The target was a protein-glutamate methylesterase from Bacteroidota, possibly a single domain of it.

Target sequence: MSAFTVIAIGSSAGGLEPLQNILSQLAHPFNAAIVLIHHIPKGNNSNLALILQRVTDIPVIKVVEDMKVEKGKIYALGIGKIMTVINGTLTLRDRSEEENINRGIDELFISLAKDIGHYAIGVILSGAGLDGLQGAMAIEDKQGLIIVQDPDTAQFGLMPGSLVANDHPDYVLSPKDIATKLLEKTALVNE

Starting minibinder: STQKEKENKYVYEIIAQFDRRLDRLRKEKRRLKKSGGSDAAIKEAEDKMAMVKNIRKEFAGFLQ

This is the structural model for those sequences.
């Protein structure tokens, strides 16, 4: 049974620009799946999937129900949900009103590490919160790859900086160099 | 509330991780000083400690 790389991307404040920068440099067909969470402030109705589709030929799918992860596609989480990967399926739950801290990136990364092990790549971009640190540890524990946006290039460096401070990332890169690294790590020759 | 307590526990777990990192950096700095480590290596450890302290402070602000 063949497995494929799944790249999970987490971002929040200031993360849209580097996310667009990265996706615009990836070519269709893409030899991996991308699953992304970009935390949006409450009350914002932006359609992330539409925004991202404008910069890439890779199909961008808005995740509004449980669905299978397929190679060559980008999956963008809708507002108000927590998304995890279970047996190759994106599984949604509502975030409760009592959940003041959004741990959606942690939950995605932890579940991905459990599901596909060393095939997981975690990417943390610009953000102002603490989400993603424990998820990155889970991917690292499963021999997956962790890449963070260089905090010096991030509008909000706290989130990627927390991983650098704990010496977790395998790579600390600009958005352009993240795209290059992802192409490198997914450039597999079919045998 | 139980959710508030769970979220504070999560923040404390993160803070504990930074505290363990700071402890390791303090030990590394002492080792470098005793073994005649370069001024550059000692400065790097000190800069890392300052960075971890600043981030720890920011994350402590999430405590409810």
């Amino acid at each position: 049974m063949s497995a494929f790389t799944v790249i999970a991307i987490g971002s929040s404040a200031g993360g849209l620009e580097p996310l667009q920068n990265i996706l615009s440099q990836l070519a269709h067909p893409f030899n991996a799946a991308i699953v992304l969470i970009h935390h949006i402030p409450k009350g914002n109705n932006s359609n992330l999937a539409l925004i991202l589709q404008r910069v890439t030929d890779i199909p961008v799918i808005k995740v509004v129900e449980d669905m299978k992860v397929e190679k060559g596609k980008i999956y963008a989480l809708g507002i108000g949900k927590i998304m995890t990967v279970i047996n190759g399926t994106l599984t949604l739950r509502d975030r409760s009103e009592e959940e003041n801290i959004n741990r959606g990136i942690d939950e995605l990364f932890i579940s991905l590490a459990k599901d596909i092990g060393h095939y997981a790549i975690g990417v943390i971009l610009s953000g102002a919160g603490l989400d993603g640190l424990q998820g990155a540890m889970a991917i690292e524990d499963k021999q997956g790859l962790i890449i963070v946006q260089d905090p010096d290039t991030a509008q909000f460096g706290l989130m990627p900086g927390s991983l650098v401070a704990n010496d977790h990332p395998d790579y600390v890169l600009s958005p352009k160099d993240i795209a290059t690294k992802l192409l490198e790590k997914t450039a597999l020759v079919n045998e | 509330s139980t959710q508030k307590e769970k979220e504070n526990k999560y923040v404390y777990e993160i803070i504990a991780q930074f505290d363990r990192r700071l402890d390791r950096l303090r030990k590394e700095k002492r080792r470098l000083k005793k073994s005649g480590g370069s001024d550059a290596a000692i400065k790097e450890a000190e800069d890392k400690m300052a960075m971890v302290k600043n981030i720890r402070k920011e994350f402590a602000g999430f405590l409810q």

All structures and outcomes here were predicted by computation, and none was measured in an experiment.

Introducing Tyr10 to Asn into the binder lowered its predicted affinity for the target. On the binder's first helix, Tyr10 had lain against target Ile101, Arg103, Leu130 and Gln134 and hydrogen bonded to Asp106. The variant could not be placed reliably, probably because Asn was too short to span that site and had no ring to fill it. The starting design remained the incumbent.

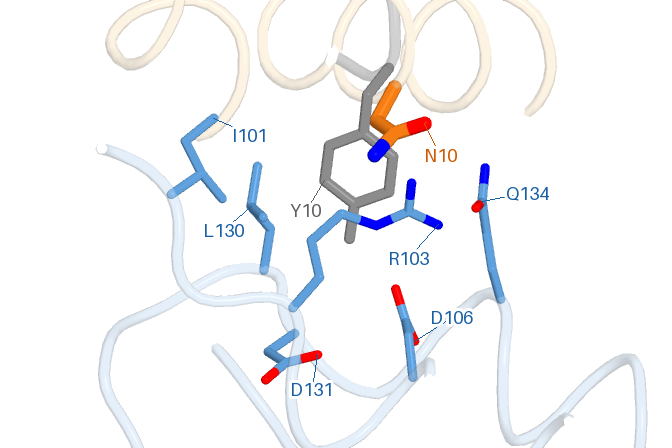
Tyr10 to Asn is laid onto the earlier pose, with the old side chain gray, the new one orange, and target Ile101, Arg103, Asp106, Leu130, Asp131 and Gln134 blue. Throughout, dashed lines are the polar contacts of just the one model drawn; the text counts only contacts that most of the models share.

For Phe59 to His, on the binder's second helix, the predicted affinity came back flat. Phe had touched target Gly129, Leu130, Leu158 and Ser162, whereas His reached only the leucines. The smaller ring seemed to preserve enough of that packing, but it offered no advantage and was not kept.

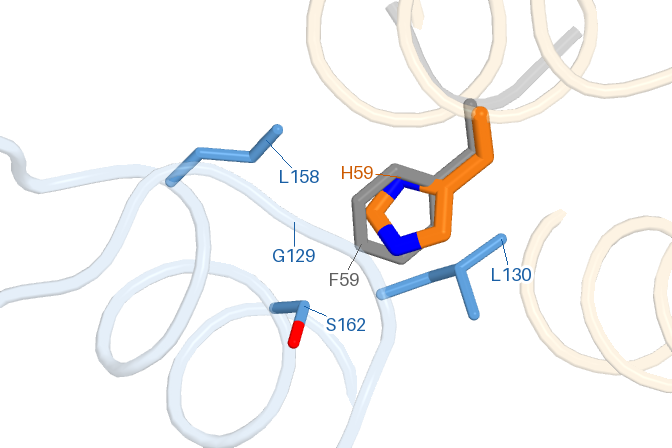
Phe59 to His is shown with target Gly129, Leu130, Leu158 and Ser162.

With Met51 to Tyr, the binder was predicted to bind the target more readily. From the second helix, Met had contacted only target Ala165, while Tyr covered Gly161 as well. Such small residues leave a helix surface exposed, which plausibly suited a broad, flat ring. This variant became the incumbent.

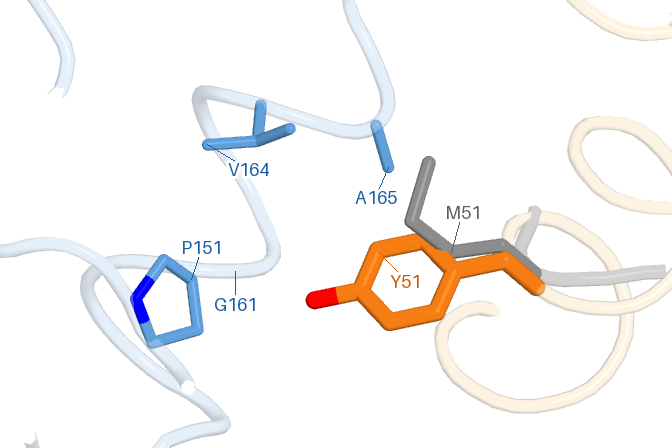
Met51 to Tyr is shown with target Pro151, Gly161, Val164 and Ala165.

The call for Phe59 to His on the Tyr51 background was that predicted binding went down. His still met target Leu130 and Leu158 but gave up the contact with Ser162. Much the same loss had been tolerated before, so the contacts did not explain the different outcome. Phe59 stayed.

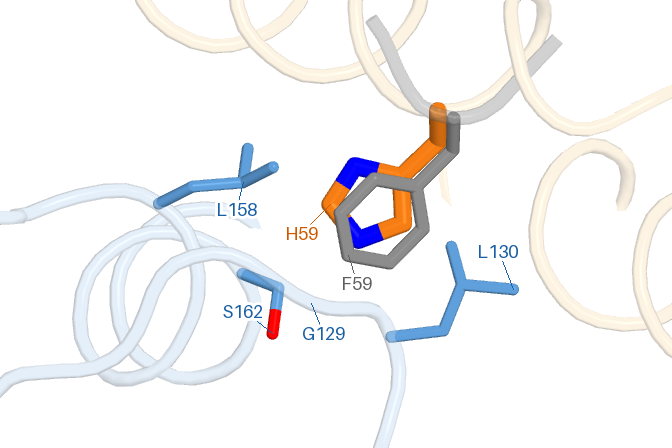
Phe59 to His appears beside target Gly129, Leu130, Leu158 and Ser162.

Putting Glu58 to Gln into the binder's second helix raised its computed affinity. Both side chains rested against target Leu158, so no new contact accounted for the gain. One possibility is that a neutral amide was easier to hold beside a hydrophobic residue than a carboxylate, which pays more to shed water. Gln58 joined Tyr51 in the incumbent.

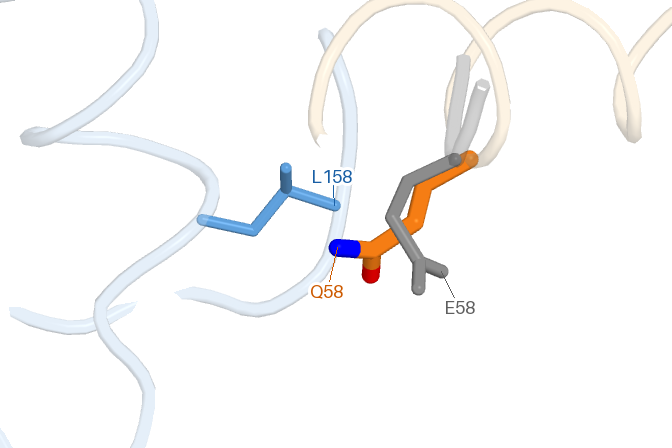
Glu58 to Gln is shown next to target Leu158.

The pair Ile14 to Met and Tyr51 to Ser registered a large drop in predicted affinity. In the incumbent, binder Ile14 had touched target Leu133, and binder Tyr51 had covered target Gly161 and Ala165. No dependable pose emerged for the variant, which was discarded. Losing the ring was a reasonable suspect, but its effect could not be separated from that of the more flexible Met.

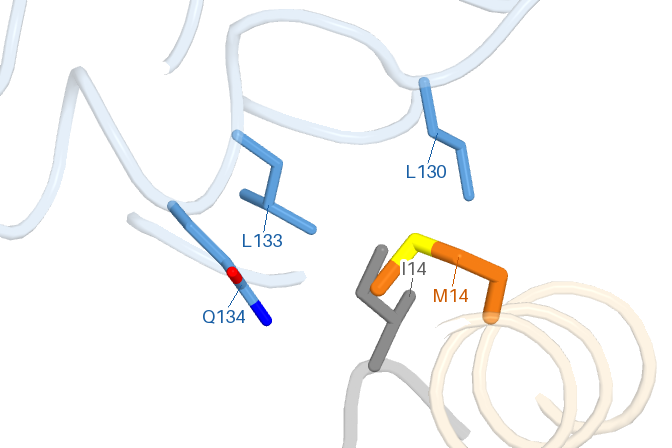
Ile14 to Met is shown with target Leu130, Leu133 and Gln134.

Carrying Phe59 to Tyr, the binder was expected to bind less readily. Tyr stayed against target Leu130, Leu158 and Ser162 and added hydrogen bonds to Ser162 and the Leu130 backbone, but no longer touched Gly129. Elsewhere, binder Ile14 picked up target Gln134, while binder Tyr10 lost target Ile101. Making room for the hydroxyl may have cost more than the new bonds repaid, and the incumbent stood.

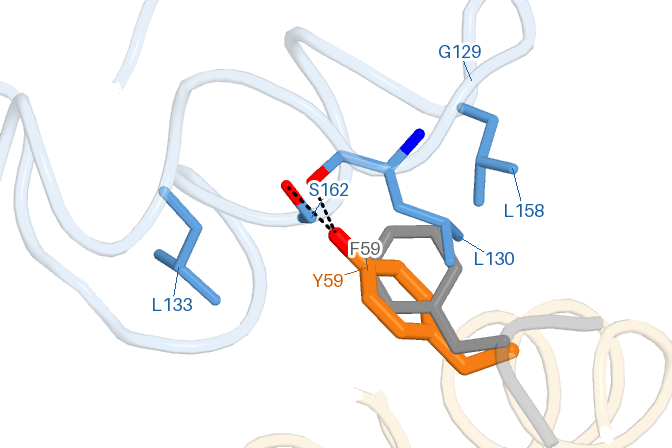
Phe59 to Tyr is shown among target Gly129, Leu130, Leu133, Leu158 and Ser162.

For Phe59 to His with both Tyr51 and Gln58 present, the call was that predicted binding stayed about level. His again held target Leu130 and Leu158 while letting go of Gly129 and Ser162. Across these backgrounds it looked at best like an even trade for Phe, and it was not adopted.

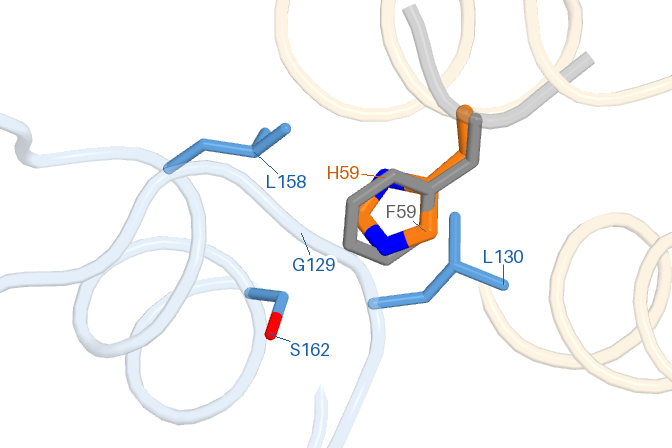
Phe59 to His is drawn with target Gly129, Leu130, Leu158 and Ser162.

Introducing Glu7 to Asp together with Ile55 to Arg sharply lowered the binder's predicted affinity. Glu7, on the first helix, had hydrogen bonded to the backbone of target loop residues Asn100 and Ile101. Ile55, on the second, had sat against target Leu158 and Ser162. The variant had no trustworthy pose and was dropped. Asp may have fallen short of the loop, Arg may have forced a bulky charge into a snug site, or both.

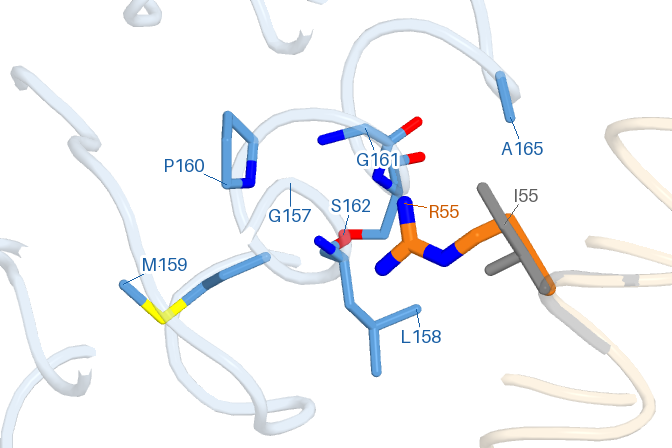
Ile55 to Arg is laid onto the earlier pose, near target residues including Leu158, Gly161, Ser162 and Ala165.

The mutation Tyr10 to Gln came back with far lower computed affinity. The incumbent's Tyr had nestled among target Ile101, Arg103, Leu130 and Gln134, hydrogen bonding to Asp106 and the Leu130 backbone. Like Asn, Gln left the binding pose uncertain, which suggested that an amide of either length could not replace a ring tipped with a hydroxyl. Tyr10 was retained.

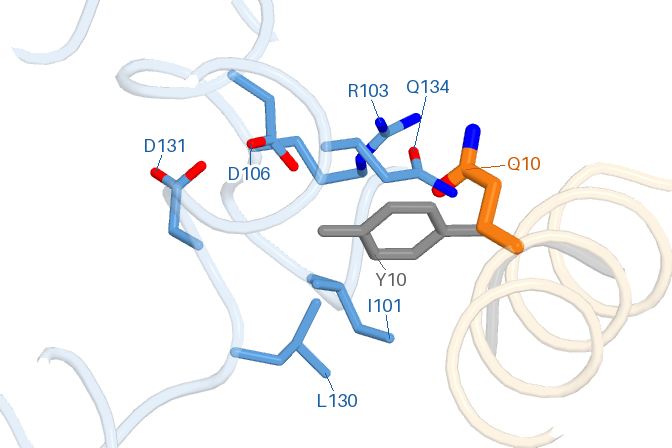
Tyr10 to Gln is shown with target Ile101, Arg103, Asp106, Leu130, Asp131 and Gln134.

After Gln17 to Ile on its first helix, the binder was modelled as binding more readily. Gln had touched only target Met137 in the incumbent, whereas Ile engaged both Leu133 and Met137. Binder Ile14 also gained target Gln134, and binder Phe18 gained target Leu133. A branched hydrocarbon probably matched this greasy face of the target helix better than an amide did. Ile17 was carried forward.

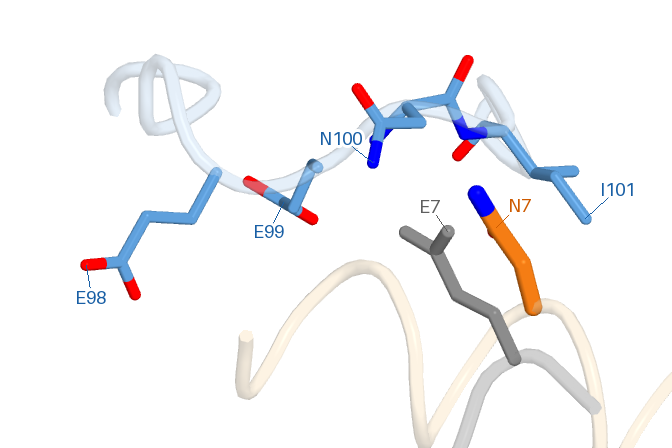
Glu7 to Asn is laid onto the earlier pose, beside target Glu98, Glu99, Asn100 and Ile101.

The call for Glu7 to Asn plus Arg21 to His, a variant made just before Ile17 was adopted, was that predicted binding fell steeply. Binder Glu7 had gripped the backbone of target Asn100 and Ile101, and binder Arg21, farther along the first helix, had hydrogen bonded to the backbone of target Ala165. Both replacements were shorter and largely uncharged, so either could have released an anchor. No reliable pose was found, and neither mutation was kept.

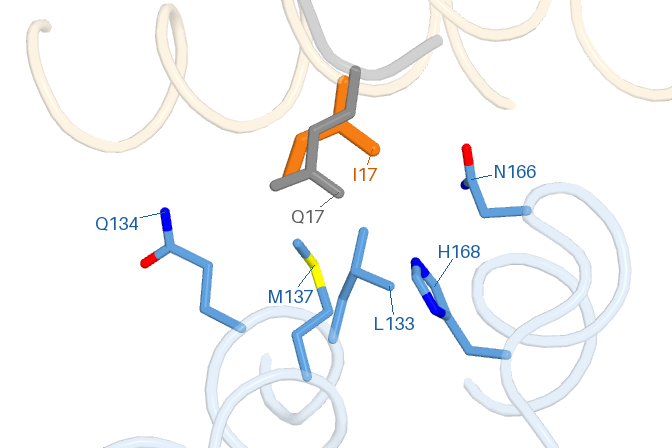
Gln17 to Ile is shown with target Leu133, Gln134, Met137, Asn166 and His168.

Introducing Ile55 to Lys into the Ile17 incumbent greatly lowered its predicted affinity. Ile had fitted against target Leu158, Gly161 and Ser162, and with Lys the complex could not be modelled with confidence. This mutation isolated the position and suggested that a long, charged side chain was poorly tolerated there, consistent with the earlier variant containing Arg55. Ile55 stayed.

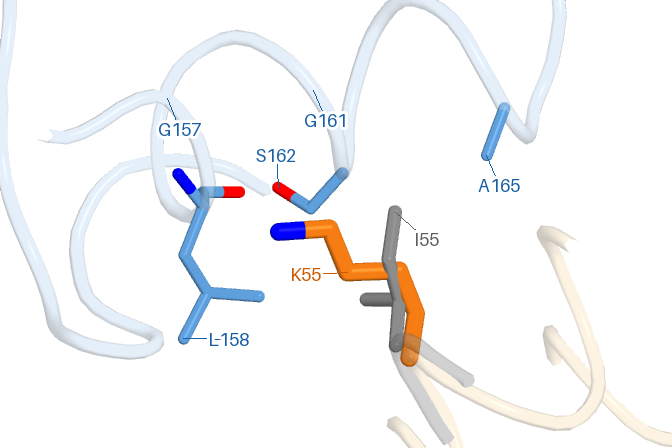
Ile55 to Lys is laid onto the earlier pose, with target Gly157, Leu158, Gly161, Ser162 and Ala165.

The pair Ile14 to Asn and Phe59 to Gln registered a rise in predicted affinity. Binder Asn14 still touched target Leu133 and now hydrogen bonded to Gln134. Binder Gln59 kept target Leu130 and hydrogen bonded to Ser162, giving up Gly129 and Leu158. Binder Tyr10, Tyr51 and Ile55 gained packing against target Asp106, Val164 and Ala165, respectively, although binder Glu7 lost target Glu99. Modestly sized amides with polar partners may have let the helices settle more closely, but neither mutation could be credited alone. Both entered the incumbent.

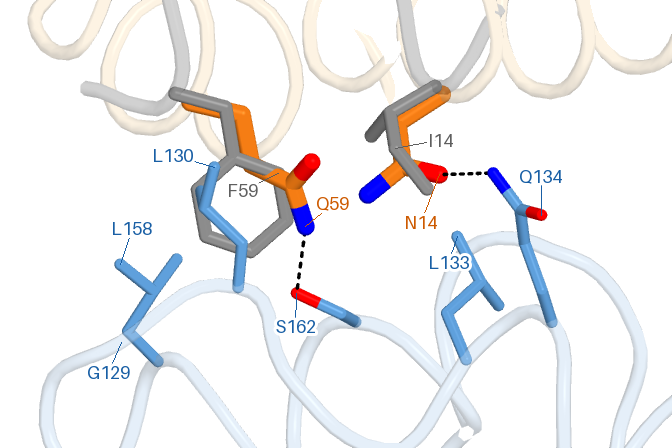
Phe59 to Gln and Ile14 to Asn are shown with target Gly129, Leu130, Leu133, Gln134, Leu158 and Ser162.

With Glu13 to His and Arg21 to Tyr on its first helix, the binder was predicted to bind far less readily. Glu13 had hydrogen bonded to target Gln134, while His only grazed Leu133. Arg21 had bonded to the target Ala165 backbone and lain against Asp167, while Tyr met Leu158 instead. The whole binder shifted, bringing its Asn14 and Ile17 onto target Leu130 and breaking the bond from its Tyr10 to target Asp106. The original polar contacts may have helped fix the binder's alignment, and the variant was set aside.

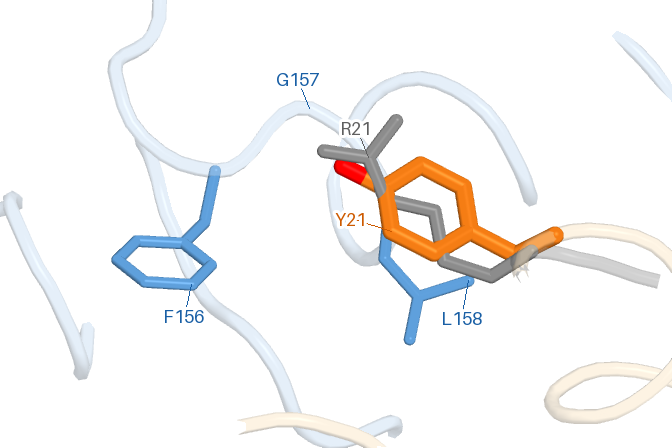
Arg21 to Tyr is shown with the old binder laid onto the new pose, near target Phe156, Gly157 and Leu158.

For Asn14 to His with Tyr51 to Leu, the call was that modelled binding went down. Binder His14 touched target Leu133 and Gln134 but hydrogen bonded to the Leu130 backbone in place of Gln134, and binder Tyr10 lost its own bond to that backbone. Binder Leu51 reached only target Ala165, leaving Gly161 and Val164 uncovered. Either competition for the backbone or reduced coverage could have been responsible. The incumbent was unchanged.

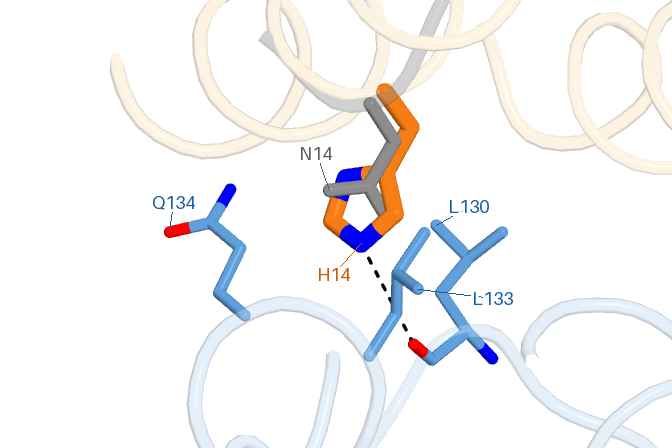
Asn14 to His is shown with target Leu130, Leu133 and Gln134.

Introducing Arg21 to Ile alone lowered the binder's predicted affinity by a wide margin. The hydrogen bond to the target Ala165 backbone and the contact with Asp167 disappeared, and Ile landed on target Ser162 in a shifted pose. Binder Glu7 and Asn14 found new contacts, but binder Tyr10 lost its hold on target Leu130 and its packing against Asp106. As with Tyr21, the shift suggested that Arg helped keep the whole helix in register, so Arg21 stayed.

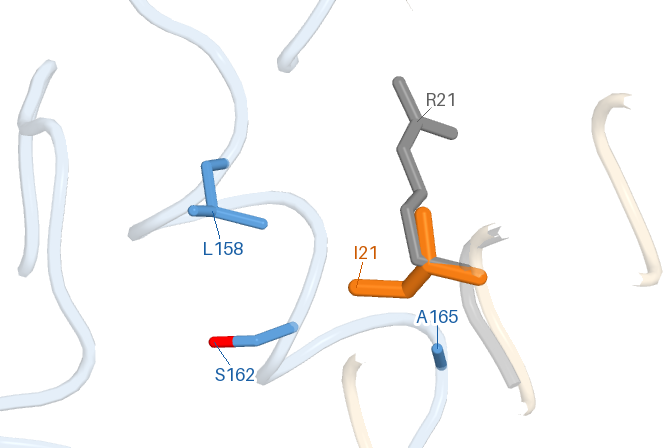
Arg21 to Ile is shown with the old binder laid onto the new pose, near target Leu158, Ser162 and Ala165.

The best design overall carried Ile14 to Asn, Gln17 to Ile, Met51 to Tyr, Glu58 to Gln and Phe59 to Gln. It ranked far above the start in predicted binding, and its interface was modelled with confidence.

Final sequence: STQKEKENKYVYENIAIFDRRLDRLRKEKRRLKKSGGSDAAIKEAEDKMAYVKNIRKQQAGFLQ

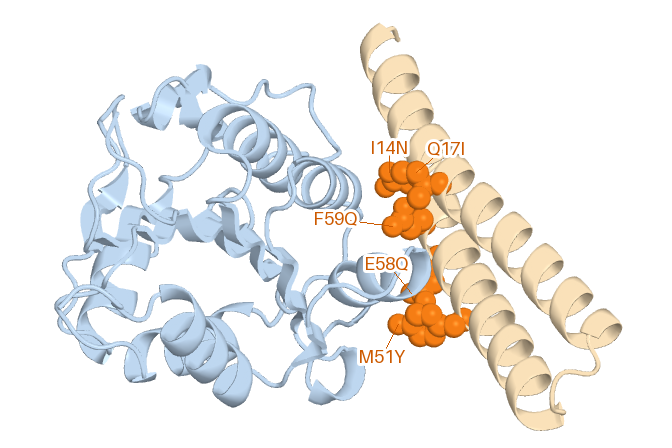
The final complex is shown with the target pale blue, the binder pale orange, and the side chains that differ from the start as orange spheres.

On the binder's first helix, the predictions favored Tyr10 reaching target Asp106 and Leu130, a hydrophobic Ile17 against target Leu133 and Met137, and a long, positive Arg21 beside target Ala165 and Asp167. Binder Glu7 and Glu13 supplied hydrogen bonds to the target's Asn100 loop and Gln134, respectively, though neither was varied alone.

On the second helix, they favored an aromatic Tyr51 over target Gly161, Val164 and Ala165, a nonpolar Ile55 against the same target helix, and a neutral Gln58 beside target Leu158. Binder Asn14 and Gln59 were favored as a pair, with target Gln134 and Ser162 as their hydrogen bond partners. The predictions argued against amides at binder position 10, Ile or other replacements lacking Arg's reach and charge at 21, long positive side chains at 55, and Tyr at 59, where His also brought no benefit.